The target is a bacterial SnoaL-like domain-containing protein: MLRKPILKLLGISLFLLSACSQETNNPEEQIHNLVSAMETAVKQRSLESVKELVDNEYSDEWNGSRRAALRALMLYFQGHQSIYLLTRISSIKLNDEATAASVVVYVGMAGDPVEKSESLIDLNADLYRFDIKLVLDGNDWLVKSAKWQRARLENFGL

The starting design is a 65-residue minibinder: SFMEEKIKLAAELLKLVKKVDDEELKSKAQDLRSRVLHGESDEEFIEVGKELREAIEEAKEKIAQ

A model of the two together, with the target as the first chain:
Amino acid sequence: MLRKPILKLLGISLFLLSACSQETNNPEEQIHNLVSAMETAVKQRSLESVKELVDNEYSDEWNGSRRAALRALMLYFQGHQSIYLLTRISSIKLNDEATAASVVVYVGMAGDPVEKSESLIDLNADLYRFDIKLVLDGNDWLVKSAKWQRARLENFGL
Amino acid sequence: SFMEEKIKLAAELLKLVKKVDDEELKSKAQDLRSRVLHGESDEEFIEVGKELREAIEEAKEKIAQ
């Protein structure tokens, strides 16, 4: 009667393999996952989750160092008890070795929950363009640098 | 932490100065913010913390007027 126990074990194994098959080695999909993870970390106001996604040598024009940038983010979290944002990746450009990328992300920030781009108009969202450099460190994509500027509604397809 | 406390004070000051019509105090709040972000020593954080508390009290007094 090994047939029935074997079928139950095989069914469980197929379920576990299906859950594991959501991992990807596709660099562009990995980068989409990084941007989504950063969006989630910021929405949750989790400095520790943000730290995990940022390279040790991170720098930007406003803050300079990684340490100052993380302190600026902590300050922003102290001033905002709820963070509502929507992100849209406009472009991903990998180097030849797929070890670094340049990414353009448009970010809409609102004072109330935002589920779709059309809500950005009604909520008077603050709109930004982020130009982000990413590096592959082992198996993890990390944010190496960023710069940002004001953006327009057209950048969200509106 | 010692630094985290100063970040909380800076956040409070920045919130308060939005309610005050005093450009000198707003400018001081921005300077104190920068010192918190870029501070490296306990001595720097002790001094900035003192100035943050003084600026917070000044802002509260102006709001109450």
């Amino acid at each position: 009667m090994l047939r029935k126990p074997i079928l139950k074990l095989l069914g469980i194994s197929l379920f576990l393999l299906s859950a594991c098959s959501q991992e990807t080695n596709n660099p562009e999909e990995q980068i989409h996952n990084l941007v989504s993870a950063m969006e989630t970390a910021v929405k949750q106001r989790s400095l520790e989750s943000v730290k995990e996604l940022v390279d040790n040598e991170y720098s930007d024009e406003w803050n300079g160092s990684r340490r100052a940038a993380l302190r600026a983010l902590m300050l922003y979290f102290q001033g905002h008890q709820s963070i509502y944002l929507l992100t849209r990746i406009s472009s991903i450009k990998l180097n030849d070795e797929a070890t670094a990328a340049s990414v353009v992300v448009y970010v809409g920030m609102a004072g109330d929950p935002v589920e779709k781009s059309e809500s950005l108009i009604d909520l008077n969202a603050d709109l930004y363009r982020f130009d982000i450099k990413l590096v592959l460190d082992g198996n993890d994509w990390l944010v190496k640098s960023a710069k940002w500027q004001r953006a327009r509604l057209e950048n969200f397809g509106l | 932490s010692f630094m985290e406390e100063k970040i909380k004070l800076a956040a409070e000051l920045l919130k308060l100065v939005k309610k005050v019509d005093d450009e000198e105090l707003k400018s001081k709040a921005q300077d104190l913010r920068s010192r918190v972000l870029h501070g490296e020593s306990d001595e720097e954080f002790i001094e900035v913390g003192k100035e943050l508390r003084e600026a917070i009290e000044e802002a509260k007094e102006k709001i109450a007027q």

The site is a mostly helical patch of the target, made of Arg67, Ala68, Arg71, Ala72, Met74, Leu75 and Gln78, with Trp62 and Asn63 in a nearby loop. The binder meets it with its first two helices and the loop that follows the second. All structures and binding outcomes here come from computation, and none from laboratory measurement. Each variant is compared with the template, meaning the best design so far.

Binder Leu37, in helix 2, rests against target Arg71 and Ala72, and its backbone hydrogen-bonds to Arg71. What does replacing Leu37 with Lys do?

Prediction: Binding diminishes sharply, and the starting design remains the template. The variant has no reliable modelled position on the target. Lysine probably fits this spot less well than a branched hydrocarbon, and it brings a positive charge close to that of Arg71.

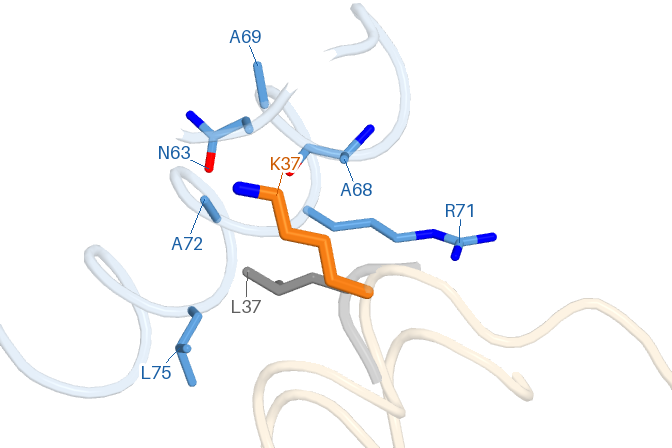
Leu37 to Lys, laid onto the template's pose near target Arg71 and Ala72, with the old side chain gray, the new one orange and target residues blue. Dashes in these pictures mark polar contacts in a single prediction; the text goes by what most predictions agree on, which may be fewer bonds.

Binder Leu14 in helix 1 and Arg33 in helix 2 both lean on target Leu75. What if each becomes His?

Prediction: The effect is strongly negative, and the pair is dropped. The binder's placement becomes uncertain. Rigid, polar rings may cover a leucine less well than flexible aliphatic chains, though either replacement could be responsible.

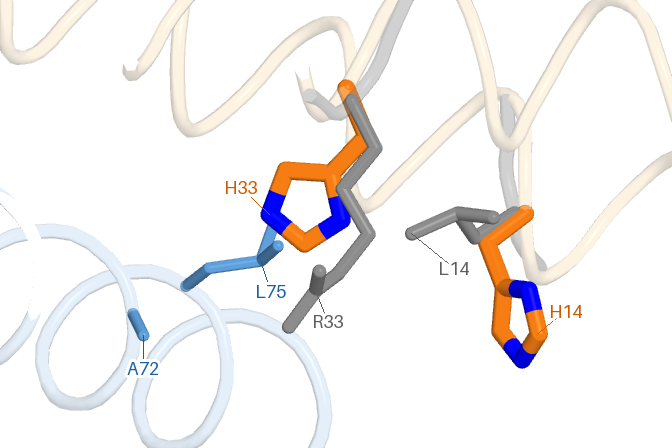
Leu14 to His and Arg33 to His, laid onto the template's pose beside target Ala72 and Leu75.

Binder Ala10, in helix 1, only grazes target Leu75. How does Ala10 to Leu fare?

Prediction: It boosts binding, and this variant becomes the template. Leu10 now sits firmly against Leu75. The longer side chain likely fills space that alanine leaves open, burying more hydrophobic surface.

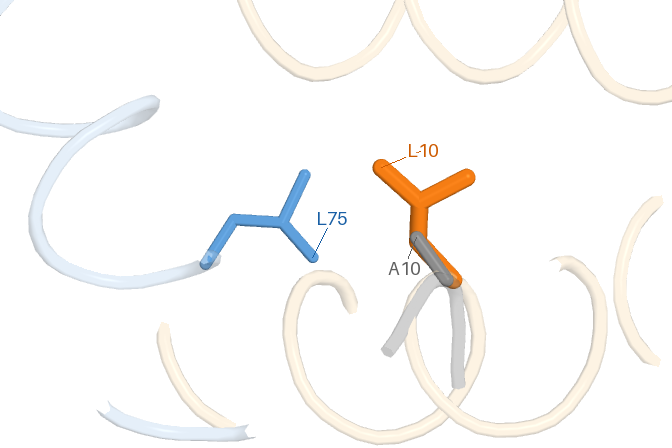
Ala10 to Leu, with target Leu75.

In the loop after helix 2, the backbone of binder Gly39 hydrogen-bonds to target Arg71. What follows from Gly39 to Asp?

Prediction: The effect is negative, so Gly39 stays. Asp39 keeps the backbone bond but forms no salt bridge with Arg71. Elsewhere, binder His38 gains a hydrogen bond to the backbone of target Asn63, while binder Ala11 loses contact with target Gln78. The loop may accommodate aspartate poorly, but the contacts give no clear cause.

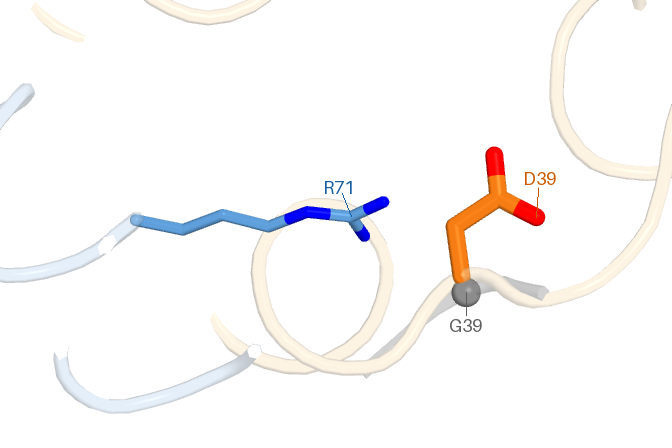
Gly39 to Asp, with target Arg71.

Binder Leu10 lies against target Leu75. What happens with Leu10 to Tyr?

Prediction: Binding falls steeply, and the template keeps Leu10. No dependable arrangement of the complex emerges. Since leucine improves on alanine here, the space seems to suit a medium aliphatic side chain, with too little room for a rigid aromatic ring and its hydroxyl.

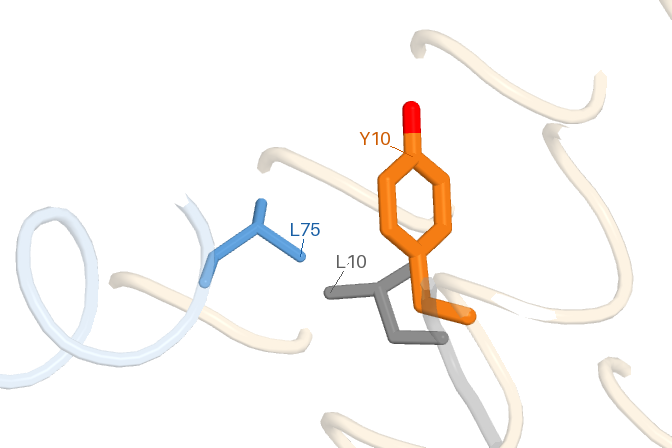
Leu10 to Tyr, with target Leu75.

Binder Lys8 touches target Gln78, Leu14 touches Leu75, Arg33 only brushes Leu75 in this template, and Glu40 forms a salt bridge with target Arg67. What comes of combining Lys8 to Met, Leu14 to Ile, Arg33 to Ala and Glu40 to Ser?

Prediction: Binding is greatly diminished, and none of these is kept. The model cannot place the binder with confidence. Serine lacks the charge for the Arg67 bridge, and the changes at 14 and 33 could loosen the cover over Leu75, but their shares cannot be separated.

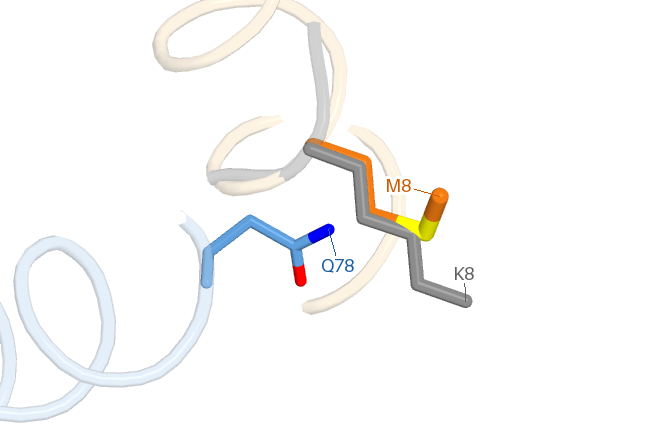
Lys8 to Met, laid onto the template's pose beside target Gln78.

Binder Ile7 contacts target Met74 and Leu75, and Ala11 contacts Gln78. Gly39 bonds to target Arg71 through its backbone, while Phe45 in helix 3 just reaches that arginine. How does the design respond to Ile7 to Trp, Ala11 to Asn, Gly39 to Gln and Phe45 to Tyr?

Prediction: The effect is heavily negative, leaving the template unchanged and the variant without a trustworthy pose. Every replacement adds bulk, so crowding is a plausible reason, though no single position can be blamed.

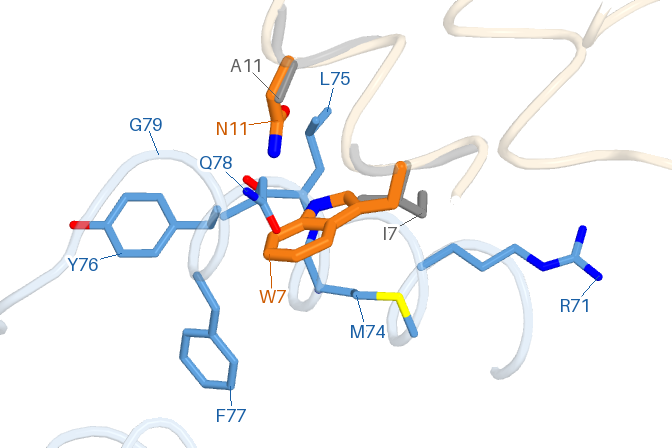
Ile7 to Trp and Ala11 to Asn, laid onto the template's pose near target Arg71, Met74, Leu75 and Gln78.

Binder Gly39 has its backbone bond to target Arg71, whereas Glu54 in helix 3 has no lasting contact with the target. What do Gly39 to Ala and Glu54 to Ala do together?

Prediction: They boost binding, and both enter the template. Ala39 preserves the backbone bond, and Ala54 stays clear of the target. Binder Met3 gains contact with target Met74, and His38 gains the hydrogen bond to the Asn63 backbone. Alanine may stiffen the loop without crowding it, or it may help by stabilizing helix 3. Neither replacement is tested alone.

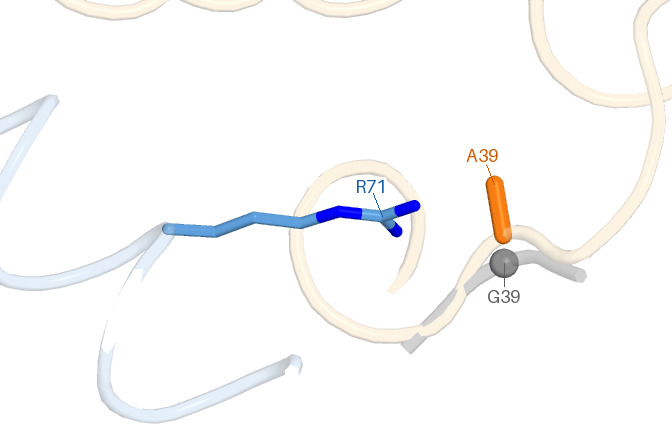
Gly39 to Ala, with target Arg71.

Binder Met3, early in helix 1, lies against target Arg71 and Met74. Binder Phe2, Val20 and Gln30 make no consistent target contact. What is the result of Phe2 to Leu, Met3 to Glu, Val20 to Ile and Gln30 to Ala?

Prediction: The effect is positive, and all four are carried forward. Glu3 gives up Met74 but stays against Arg71 and forms a salt bridge with it, while the other new residues remain off the interface. The charge pairing is an appealing explanation, though the others could contribute through the binder's fold.

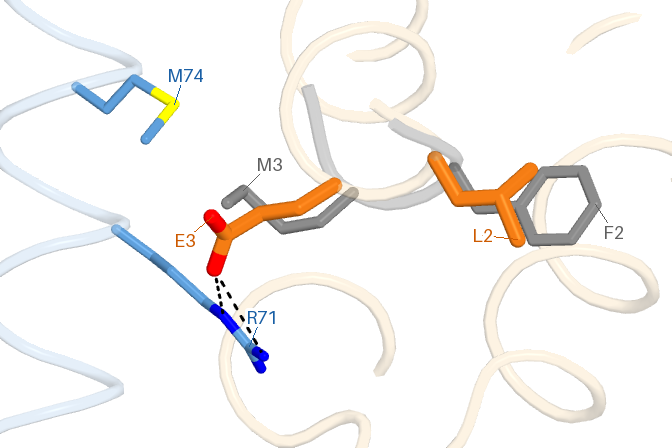
Met3 to Glu and Phe2 to Leu, with target Arg71 and Met74.

Binder Ile7 now touches target Arg71, Met74 and Leu75, and the backbone of Val36 in helix 2 hydrogen-bonds to Arg71. Where do Ile7 to Val and Val36 to Leu lead?

Prediction: Binding drops substantially, and both are discarded. Val7 still meets Met74 and Leu75 but no longer reaches Arg71, while Leu36 retains the backbone bond. The shorter residue at 7 may leave a gap, or the longer one at 36 may disturb the fit between helices.

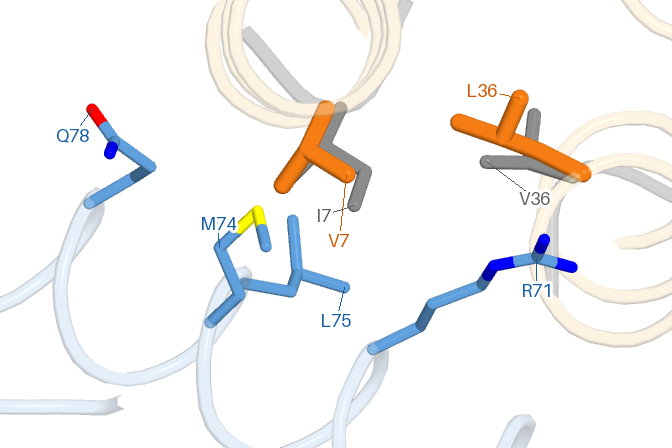
Ile7 to Val and Val36 to Leu, with target Arg71, Met74, Leu75 and Gln78.

Binder Lys8, in helix 1, rests on target Gln78. What about Lys8 to Leu?

Prediction: Binding is essentially unchanged, and the template retains Lys8. Leucine makes the same contact, which suggests that Gln78 meets the hydrocarbon part of the side chain and that the charge matters little.

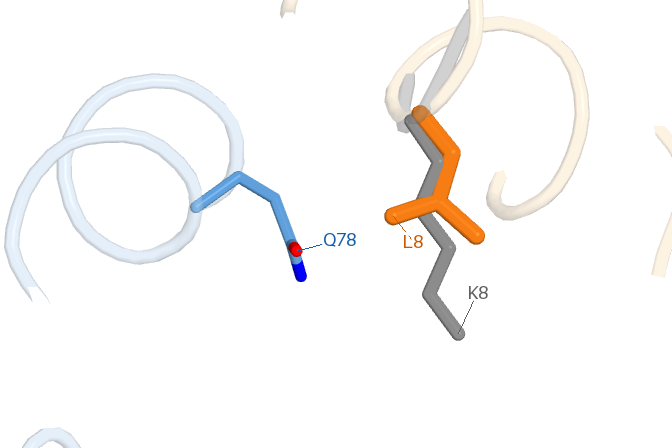
Lys8 to Leu, with target Gln78.

Binder Lys8 meets target Gln78, the backbones of Val36 and Ala39 bond to Arg71, and Glu40 pairs with Arg67. What happens with Lys8 to Asp, Val36 to Trp, Ala39 to Phe and Glu40 to Ala?

Prediction: The combined effect is strongly negative, and the set is rejected. The binder finds no convincing position. Large rings could crowd the backbone around Arg71, and alanine cannot pair with Arg67, but the individual costs are unknown.

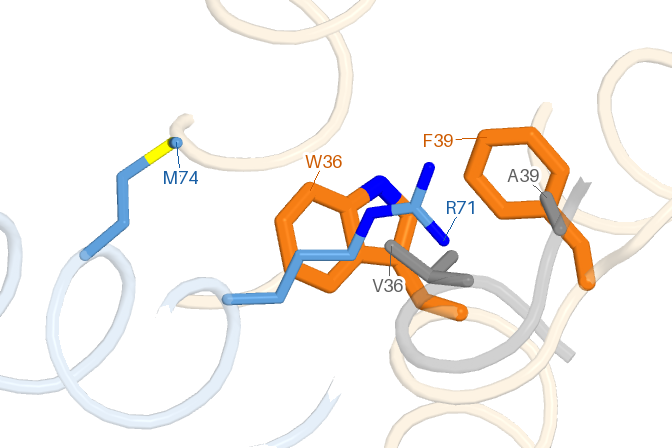
Ala39 to Phe and Val36 to Trp, with target Arg71 and Met74.

Binder Glu3 bridges to target Arg71, and Arg33 touches Leu75. Leu37 contacts Arg71 and Ala72, while His38 bonds to the Asn63 backbone and touches Ala68. How do Glu3 to Asp, Arg33 to Ile, Leu37 to Asp and His38 to Val fare?

Prediction: They diminish binding severely, so the template stands. The docking is too uncertain to assign contacts. Possible causes include a shorter reach at 3, a charge in place of hydrocarbon at 37, and the loss of a hydrogen-bonding side chain at 38.

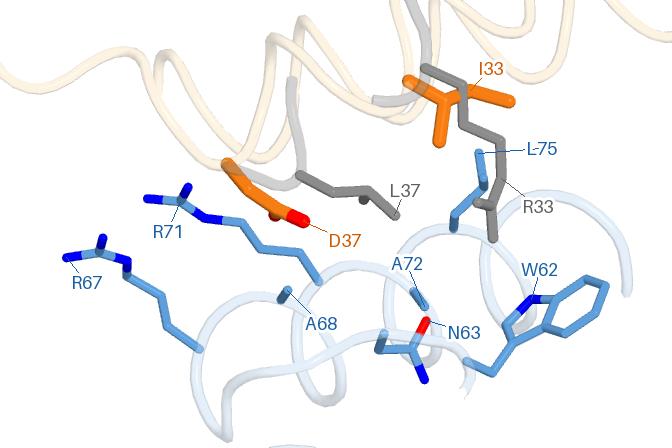
Leu37 to Asp and Arg33 to Ile, laid onto the template's pose near target Asn63, Ala68, Arg71, Ala72 and Leu75.

Binder Leu10 covers target Leu75, and Leu37 lies over Arg71 and Ala72. What do Leu10 to Ile and Leu37 to Arg bring?

Prediction: A large loss of binding follows, and both leucines stay. The modelled pose is unreliable. Arginine may share the difficulty of lysine at 37, a charge where hydrocarbon seems preferred, although the different branching of Ile10 could also matter.

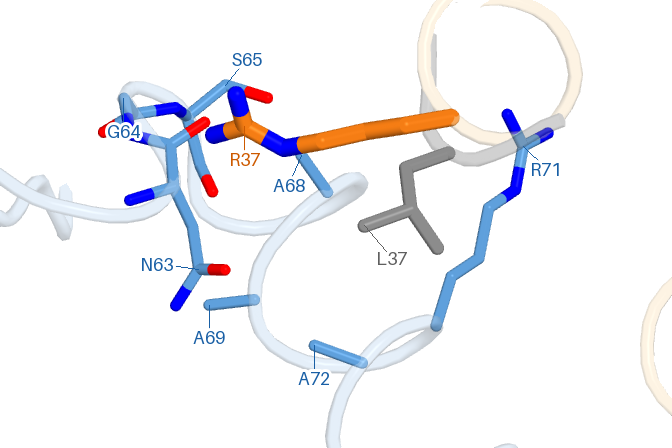
Leu37 to Arg, laid onto the template's pose near target Ala68, Arg71 and Ala72.

Binder Ala39 hydrogen-bonds through its backbone to target Arg71. What does Ala39 to Arg do?

Prediction: The effect is markedly negative, and Ala39 is retained. The backbone bond survives, but binder Ile7 loses contact with Arg71, while binder Glu4 gains contact with Met74. Repulsion between the arginines may contribute. However, aspartate is also unfavorable here, so a preference for a small, uncharged residue fits the variants better.

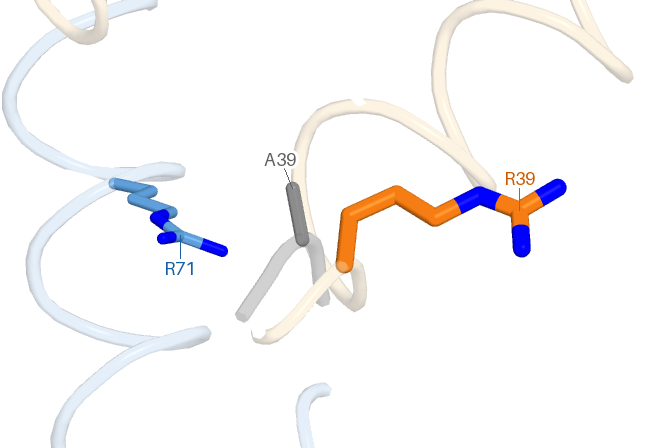
Ala39 to Arg, with target Arg71.

Binder Leu10 and Leu14 contact target Leu75, the Val36 backbone bonds to Arg71, and Glu40 bridges to Arg67. What results from Leu10 to Met, Leu14 to Ser, Val36 to Ala and Glu40 to Lys?

Prediction: Binding is much diminished, and none is adopted. The complex has no well-defined arrangement. Serine removes hydrophobic cover from Leu75 and lysine reverses the charge facing Arg67, either of which might hurt, as might the other replacements.

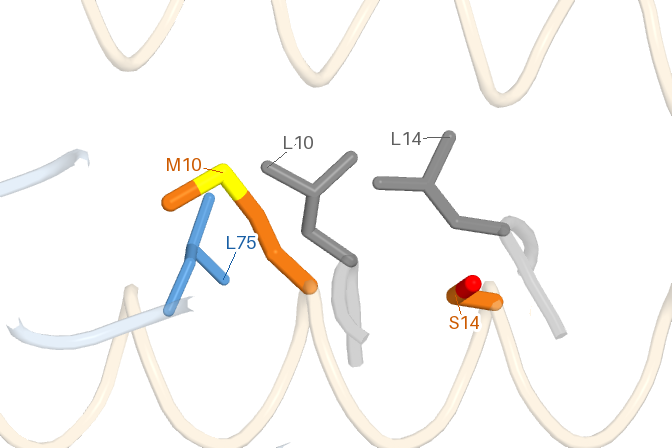
Leu14 to Ser and Leu10 to Met, with target Leu75.

The best design overall is the template as it now stands: SLEEEKIKLLAELLKLVKKIDDEELKSKAADLRSRVLHAESDEEFIEVGKELRAAIEEAKEKIAQ

It carries Phe2 to Leu, Met3 to Glu, Ala10 to Leu, Val20 to Ile, Gln30 to Ala, Gly39 to Ala and Glu54 to Ala. It is predicted to bind far better than the starting design, and its interface is modelled with confidence.

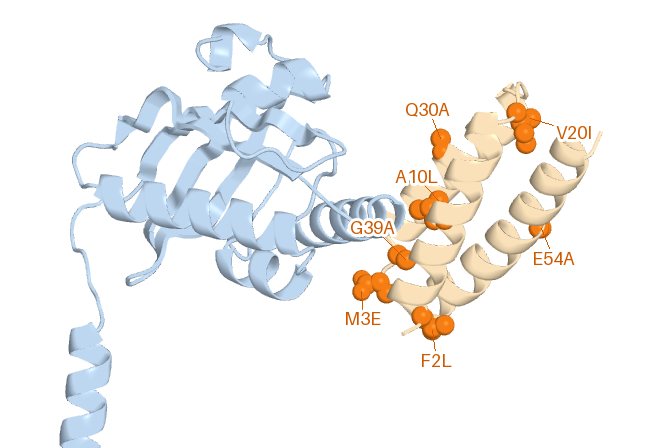
The final complex, with the target pale blue, the binder pale orange and side chains that differ from the start as orange spheres.

The predictions favor a binder that surrounds target Arg71 and covers target Leu75. Around Arg71, that means backbone hydrogen bonds from binder positions 36, 37 and 39, a glutamate at 3, and hydrophobic contact from Ile7, Leu37 and Phe45. Over Leu75, they favor leucine at 10, supported by Ile7, Leu14 and Arg33. At the edges, the best design pairs Glu40 with target Arg67 and bonds His38 to the Asn63 backbone, while position 8 accepts lysine or leucine against Gln78.

The clearest things to avoid, each predicted to diminish binding on its own, are lysine at 37, tyrosine at 10, and aspartate or arginine at 39, where small residues do best. The predictions also discourage shortening Ile7, changing Val36, making position 14 polar or removing the acid at 40, though that advice rests on combined replacements and is less certain.